# A nanobody gathered around a glutamate on a VapC toxin

At the heart of this binding site sat a glutamate, projecting from a helix into a cluster of the binder's hydroxyl groups. It belonged to the target, a bacterial VapC family toxin from a type II toxin-antitoxin system, and the binder was a nanobody. Nothing was tested at the bench: all structures and effects on binding were predicted by a model.

Target sequence: MMILIDSNIIIYAASGKFPALVEWMAEQNLAVSAISVLEVLGYHKLHISEKKELENLFAQITVLYPGAEVFRLAIKLRQERRISIGDALIAATALNETIALATHNTVDFSWINGLEIIDPLKHEAH

Starting nanobody: QVQLVESGGGSVQAGGSLRLSCAASGSIRRFFYMGWFRQAPGKEREGVAALSVLSRSTYYADSVKGRFTVSLDNAKNTVYLQMNSLKPEDTALYYCAAVGRLVRLPLQPQNYDYWGQGTQVTVSA

In silico complex, binder last:
Amino acid sequence: MMILIDSNIIIYAASGKFPALVEWMAEQNLAVSAISVLEVLGYHKLHISEKKELENLFAQITVLYPGAEVFRLAIKLRQERRISIGDALIAATALNETIALATHNTVDFSWINGLEIIDPLKHEAH
Amino acid sequence: QVQLVESGGGSVQAGGSLRLSCAASGSIRRFFYMGWFRQAPGKEREGVAALSVLSRSTYYADSVKGRFTVSLDNAKNTVYLQMNSLKPEDTALYYCAAVGRLVRLPLQPQNYDYWGQGTQVTVSA
Repeated sequence: MMILIDSNIIIYAASGKFPALVEWMAEQNLAVSAISVLEVLGYHKLHISEKKELENLFAQITVLYPGAEVFRLAIKLRQERRISIGDALIAATALNETIALATHNTVDFSWINGLEIIDPLKHEAH
Repeated sequence: QVQLVESGGGSVQAGGSLRLSCAASGSIRRFFYMGWFRQAPGKEREGVAALSVLSRSTYYADSVKGRFTVSLDNAKNTVYLQMNSLKPEDTALYYCAAVGRLVRLPLQPQNYDYWGQGTQVTVSA
């Protein structure tokens, strides 16, 4: 079963602060939005060697590009509540694909009807 | 408290081959990189080969490219270094190491947090 991760999951995994997250990611069939690829690889202070490693990581997982349907869903989400363009597109991608969203920022997405949310960092706490 | 244990060292003649193994006491999936380092007498520890556990990217020192291959067996929780076409200058104490974060230079020893005790490789002319 495919699970969509947000940009922060990738950043947290790379930080070294969350070894259980890295292990969880290795066990899953992951997808990522092209918006998240843009956010991570487009960071202007990203070192070339870090970029190369992250490019190799993205090559191992499914990258989902938002189409017209994803934009329509994202527009609707932004009309319902204050949400960033990136988060709206990520949520809309998960909704359009009928897959769960893995995020640590569960509060930012929990109001969205029909969206299954997984916090891969929360298992250690409860 | 991950322990890394190297094995497979020994003596060979130049042109020979050896395969080093690094067994981890815990899951290697928690690491971002695992790598092989070596230290010859009177020299500083240097990077030989490294592998990104998640992406499977590999990194090699110029001196070993084409001769050495790093690989991973998740089922055995083990990282390998296949060393072919060995030269006397490859003689060193070889260490396995690991780190749980993305680093700029996966072949730099100062980036690694977990270390094995080392296994000796001796290559005679």

Numbering runs sequentially along each chain, without an antibody scheme. The glutamate was the target's Glu53, hydrogen-bonded by the binder's Ser52, Ser55, Ser57 and Tyr59, in and around the CDR2 loop. Each variant was built on, and compared with, the best design so far, called the reference.

## The CDR1 loop

The first variant combined Phe31Met and Tyr33His. The binder's Phe31 had only grazed the target's Val22, while Tyr33 had packed against Glu53. The predicted outcome was a gain, and this variant became the reference.

Met31 still just brushed Val22, and His33 made little contact with Glu53. Elsewhere, the binder's Arg29 gained a backbone hydrogen bond to the target's Glu23, and the binder's Leu54 lost its packing against Leu57. Smaller side chains may have let the loop settle differently, but neither mutation could be credited alone.

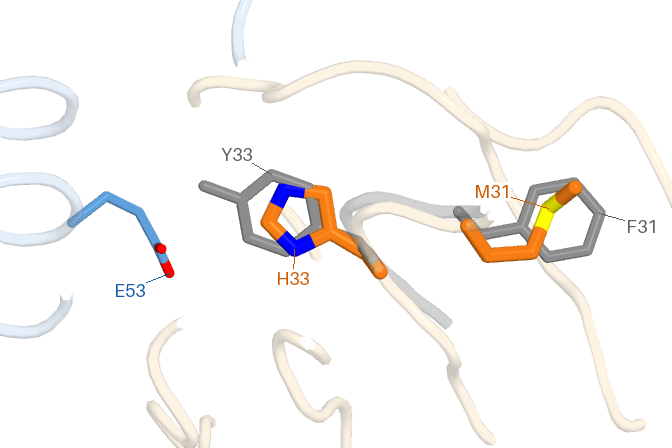
Phe31Met and Tyr33His are shown near Glu53, with old side chains in gray, new ones in orange and target residues in blue. The close-ups each come from a single predicted structure, whose polar contacts are dashed; only those that persist from model to model count as bonds in the text.

Arg30Tyr replaced an arginine that lay against the target's Pro19, Ala20 and Glu23, forming a salt bridge with the last. In the modelled complex, this variant bound far less favorably than the reference. It could not be placed reliably on the target. Tyrosine lacks arginine's charge and flexibility, so losing the pairing with Glu23 was a plausible cause.

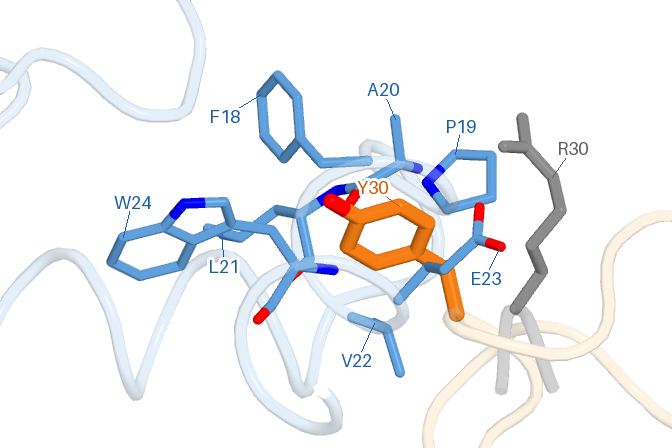
Arg30Tyr is overlaid on the reference pose, beside target residues Phe18 through Trp24.

## The CDR3 loop

Gly100Tyr put a side chain where the binder had barely reached the target's Gly16. The substitution greatly enhanced predicted affinity and was carried forward. Tyr100 packed against Gly16 and Pro19, and the binder's Leu54 regained its contact with Leu57. Glycine leaves its backbone exposed and proline offers a nonpolar ring, so together they probably made a good seat for an aromatic face.

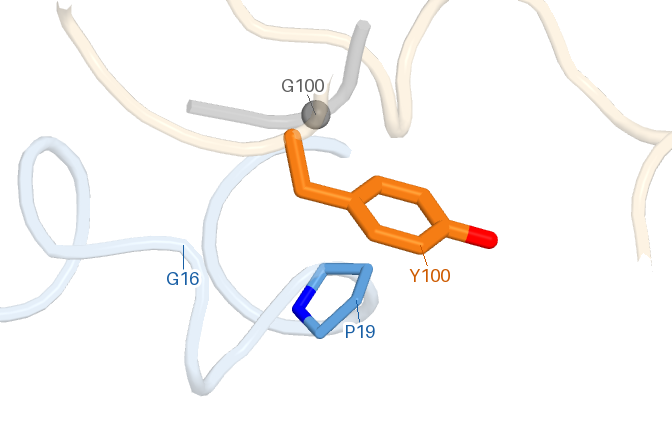
Gly100Tyr is shown with the target's Gly16 and Pro19.

Arg101Ile and Arg104Thr came together. Arg101 had skimmed the target's Ala14, Ser15 and Gly16. Arg104 had packed against His47 and Glu50, with a salt bridge to Glu50 and a backbone hydrogen bond to Ser49.

Predicted binding dropped sharply, and no dependable pose emerged. Threonine was probably too short to stand in for Arg104, though the loss of Arg101 may also have mattered.

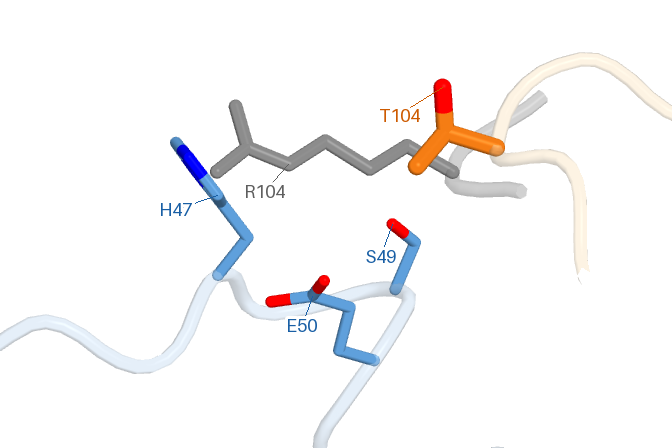
Arg104Thr is shown with the target's His47, Ser49 and Glu50.

## CDR2 and the hydrophobic patch

Leu54Ile altered a binder leucine nestled among the target's Val22, Met25, Ala26 and Leu57. The variant was predicted to be a much weaker binder than the reference. Ile54 kept Val22 and Met25 but lost Ala26 and Leu57. The two side chains are isomers, so shape was the likely issue: isoleucine branches closer to the backbone and apparently could not span the patch.

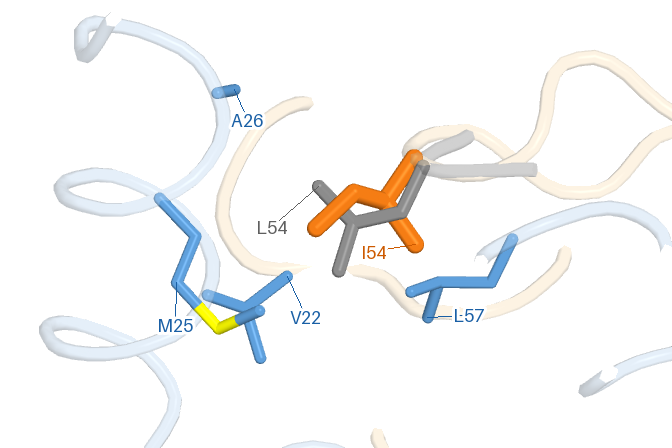
Leu54Ile is shown with the target's Val22, Met25, Ala26 and Leu57.

The same Leu54Ile mutation was then paired with Ser52Asp, at a serine that hydrogen-bonded to the target's Glu53. Computed binding was badly impaired, and the pose was uncertain. An aspartate would be expected to repel Glu53, but Leu54Ile was already costly alone, so the aspartate's share was unknown.

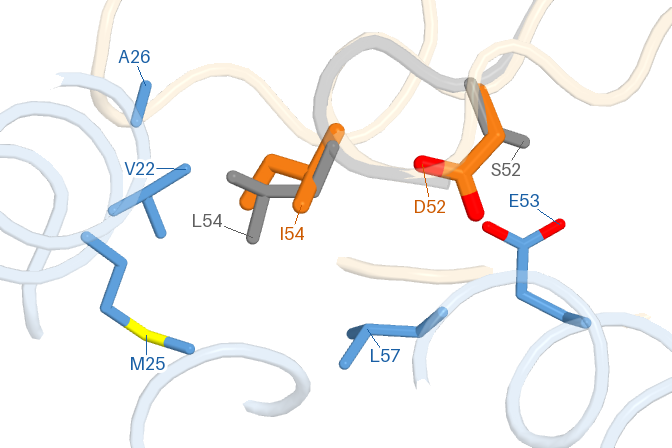
Ser52Asp and Leu54Ile are overlaid on the reference pose, near the target's Val22, Met25, Ala26, Glu53 and Leu57.

## The arginines and rings of CDR1 and CDR3

Arg29Tyr was combined with Phe32Val. Besides its backbone bond to Glu23, Arg29 had rested against the target's Glu23, Ala26 and Glu27 and formed a salt bridge with Glu27. Phe32 had packed against Ala13, Ala14 and Glu53.

Relative to the reference, the predicted result was a large loss, with no trustworthy pose. The pair removed both a complementary charge and a broad ring, and either could have been responsible.

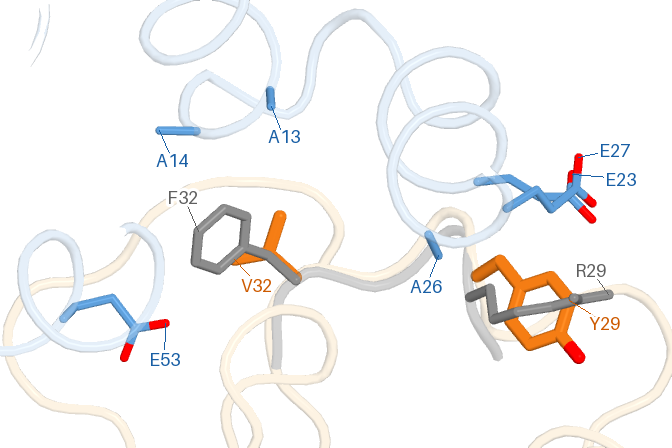
Arg29Tyr and Phe32Val are overlaid on the reference pose, with the target's Ala13, Ala14, Glu23, Ala26, Glu27 and Glu53.

Tyr100Lys and Arg101Tyr effectively traded the places of a ring and a positive charge. Tyr100 had covered the target's Gly16 and Pro19, while Arg101 had lightly touched Ala14 through Gly16. In the simulated complex, the variant bound far less favorably, and its position was unresolved. Lysine probably could not replace the flat surface against Pro19, although the second mutation prevented a firm conclusion.

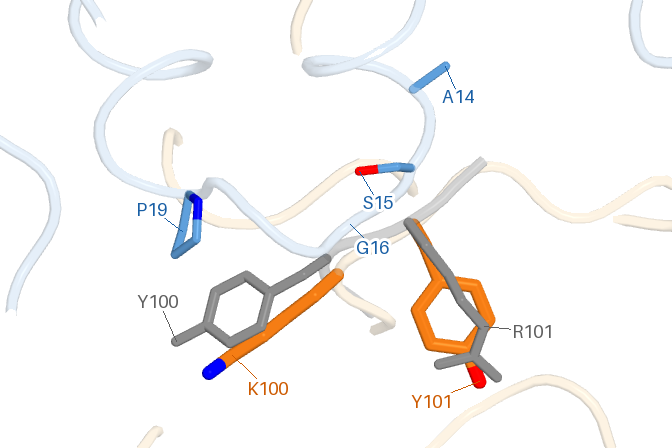
Tyr100Lys and Arg101Tyr are shown with the target's Ala14, Ser15, Gly16 and Pro19.

## Around Glu53

Ser55His changed a serine that hydrogen-bonded to the target's Glu53 and packed against Asn56 and Leu57. The substitution strongly reduced predicted affinity.

His55 kept those contacts and even reached Gln60, but its neighbors suffered. The binder's Ser52 lost its hydrogen bond to Glu53, Phe32 lost its packing there, and the binder's Leu54 left Val22. The bulkier ring seemed to gain its extra contact by disturbing the surrounding fit.

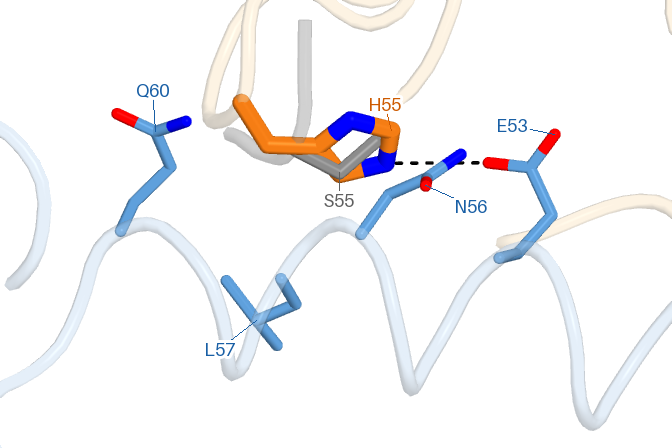
Ser55His is shown with the target's Glu53, Asn56, Leu57 and Gln60.

Phe32Trp enlarged the binder ring that lay against the target's Ala13, Ala14 and Glu53. Predicted binding rose, and this variant became the reference. Trp32 preserved the packing and added a hydrogen bond to Glu53. Tryptophan's indole NH can donate to a carboxylate, which phenylalanine cannot do, and this likely explained the gain.

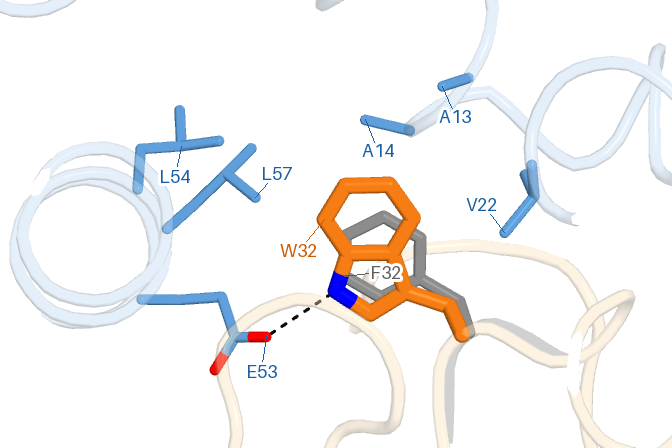
Phe32Trp is shown with the target's Ala13, Ala14, Val22, Glu53, Leu54 and Leu57.

## The Glu50 edge

Arg104Lys exchanged positive side chains at the position that contacted the target's His47 and Ser49 and formed a salt bridge with Glu50. The variant was essentially no different from the reference in predicted binding, and was not adopted. Lys104 lost the salt bridge but kept the packing and the backbone bond to Ser49. That particular bridge therefore seemed dispensable, at least with a long, positive side chain in place.

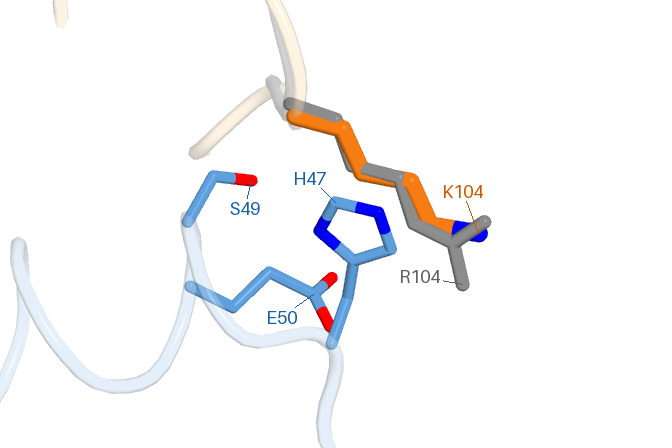
Arg104Lys is shown with the target's His47, Ser49 and Glu50.

## The CDR2 serines and their neighbor

His33Tyr, a return to the starting residue, was combined with Ser55Thr. His33 had hardly touched the target's Glu53, whereas Ser55 had bonded to it and lain against Asn56 and Leu57. Modelled binding was impaired.

Tyr33 packed against Glu53 again. Thr55 kept the serine's contacts, adding packing against Glu53 and a backbone hydrogen bond to Gln60. These contacts did not explain the loss; crowding was possible, but neither mutation was tested alone.

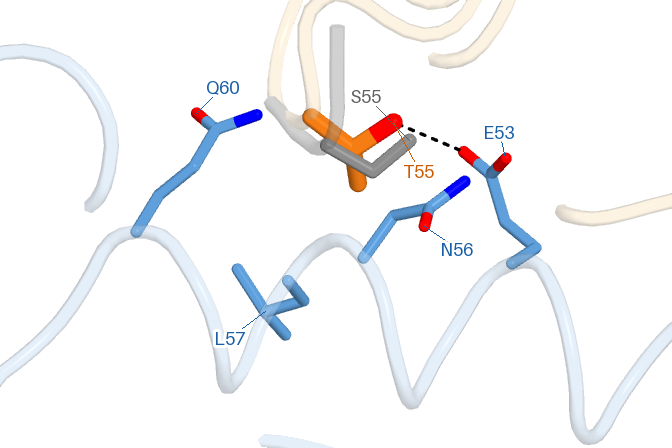
Ser55Thr is shown with the target's Glu53, Asn56, Leu57 and Gln60.

Ser52Val removed a binder hydroxyl that hydrogen-bonded to the target's Glu53. The predicted outcome was a large loss against the reference. Val52 merely packed against the glutamate, while the binder's Ser55 and Ser57 lost their hydrogen bonds to it and Trp32 lost its packing there. A branched, nonpolar group beside the carboxylate apparently disrupted the wider network.

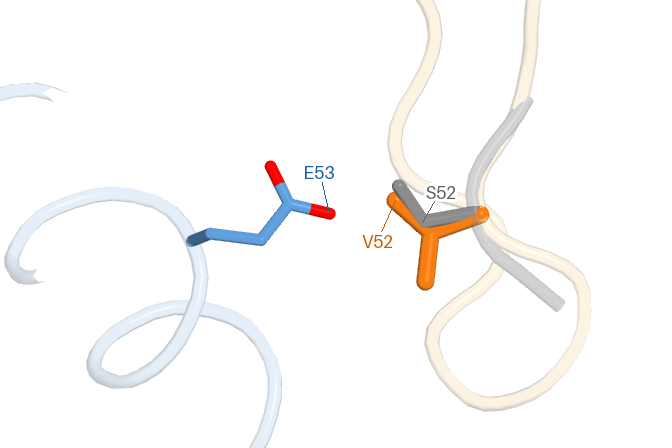
Ser52Val is shown with the target's Glu53.

## Around Pro19

Arg30Ile came with Arg101Ser. Arg30 had contacted the target's Pro19 and Ala20 and paired with Glu23, while Arg101 had grazed Ala14 through Gly16. In the model, this variant bound far less favorably than the reference.

Ile30 still touched Pro19 and Glu23 but lost Ala20 and the salt bridge, and the binder's Arg29 lost its backbone bond to Glu23. Ser101 grazed the same residues as before. Together with Arg30Tyr, this pointed toward position 30, without clearing Arg101Ser.

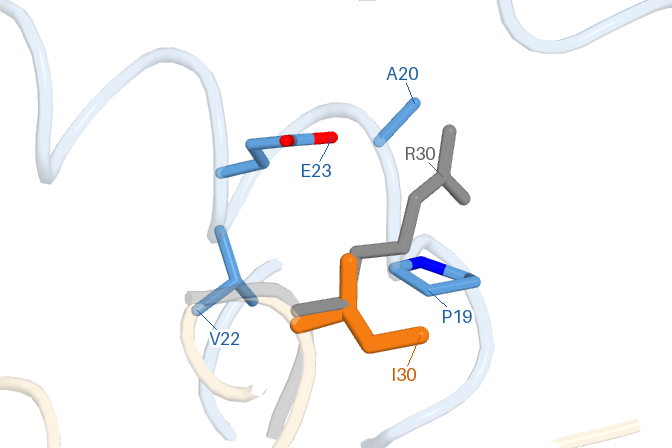
Arg30Ile is shown with the target's Pro19, Ala20, Val22 and Glu23.

Tyr100Phe removed the hydroxyl from the binder ring covering the target's Gly16 and Pro19. The substitution was about neutral for predicted affinity, so the reference kept its tyrosine. Phe100 packed against the same residues, suggesting that the ring supplied the benefit.

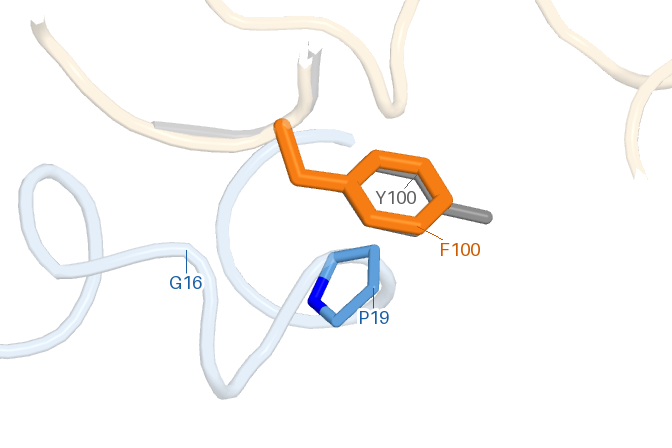
Tyr100Phe is shown with the target's Gly16 and Pro19.

## The whole interface

The best design carried Phe31Met, Phe32Trp, Tyr33His and Gly100Tyr. It had a confidently modelled interface and was predicted to bind far better than the starting nanobody.

Final nanobody: QVQLVESGGGSVQAGGSLRLSCAASGSIRRMWHMGWFRQAPGKEREGVAALSVLSRSTYYADSVKGRFTVSLDNAKNTVYLQMNSLKPEDTALYYCAAVYRLVRLPLQPQNYDYWGQGTQVTVSA

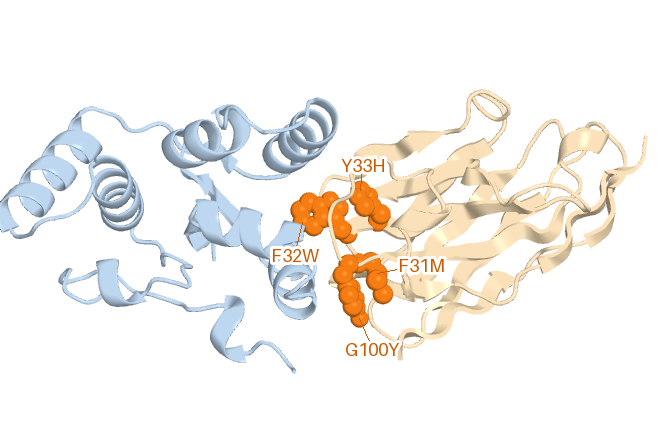
The final complex is shown with the target in pale blue, the binder in pale orange and the mutated side chains as orange spheres.

Against this target, the predictions favored surrounding Glu53 with well-fitted hydrogen-bond donors: small serines at binder positions 52 and 55, and tryptophan at 32. The binder's Ser57 and Tyr59 completed that network, and Leu102 packed beside it, though none was varied. Met31 and His33 were supported only as a pair.

Beyond the glutamate, the predictions favored an aromatic ring at binder position 100 over the target's Gly16 and Pro19, leucine at 54 on the hydrophobic patch, and arginine at 30 facing Glu23. Either arginine or lysine served at 104, while Arg29 and Arg101 were only ever replaced alongside other residues. The changes to avoid, by these predictions, were a nonpolar side chain at 52, a bulky one at 55, isoleucine at 54, and loss of the positive charge at 30.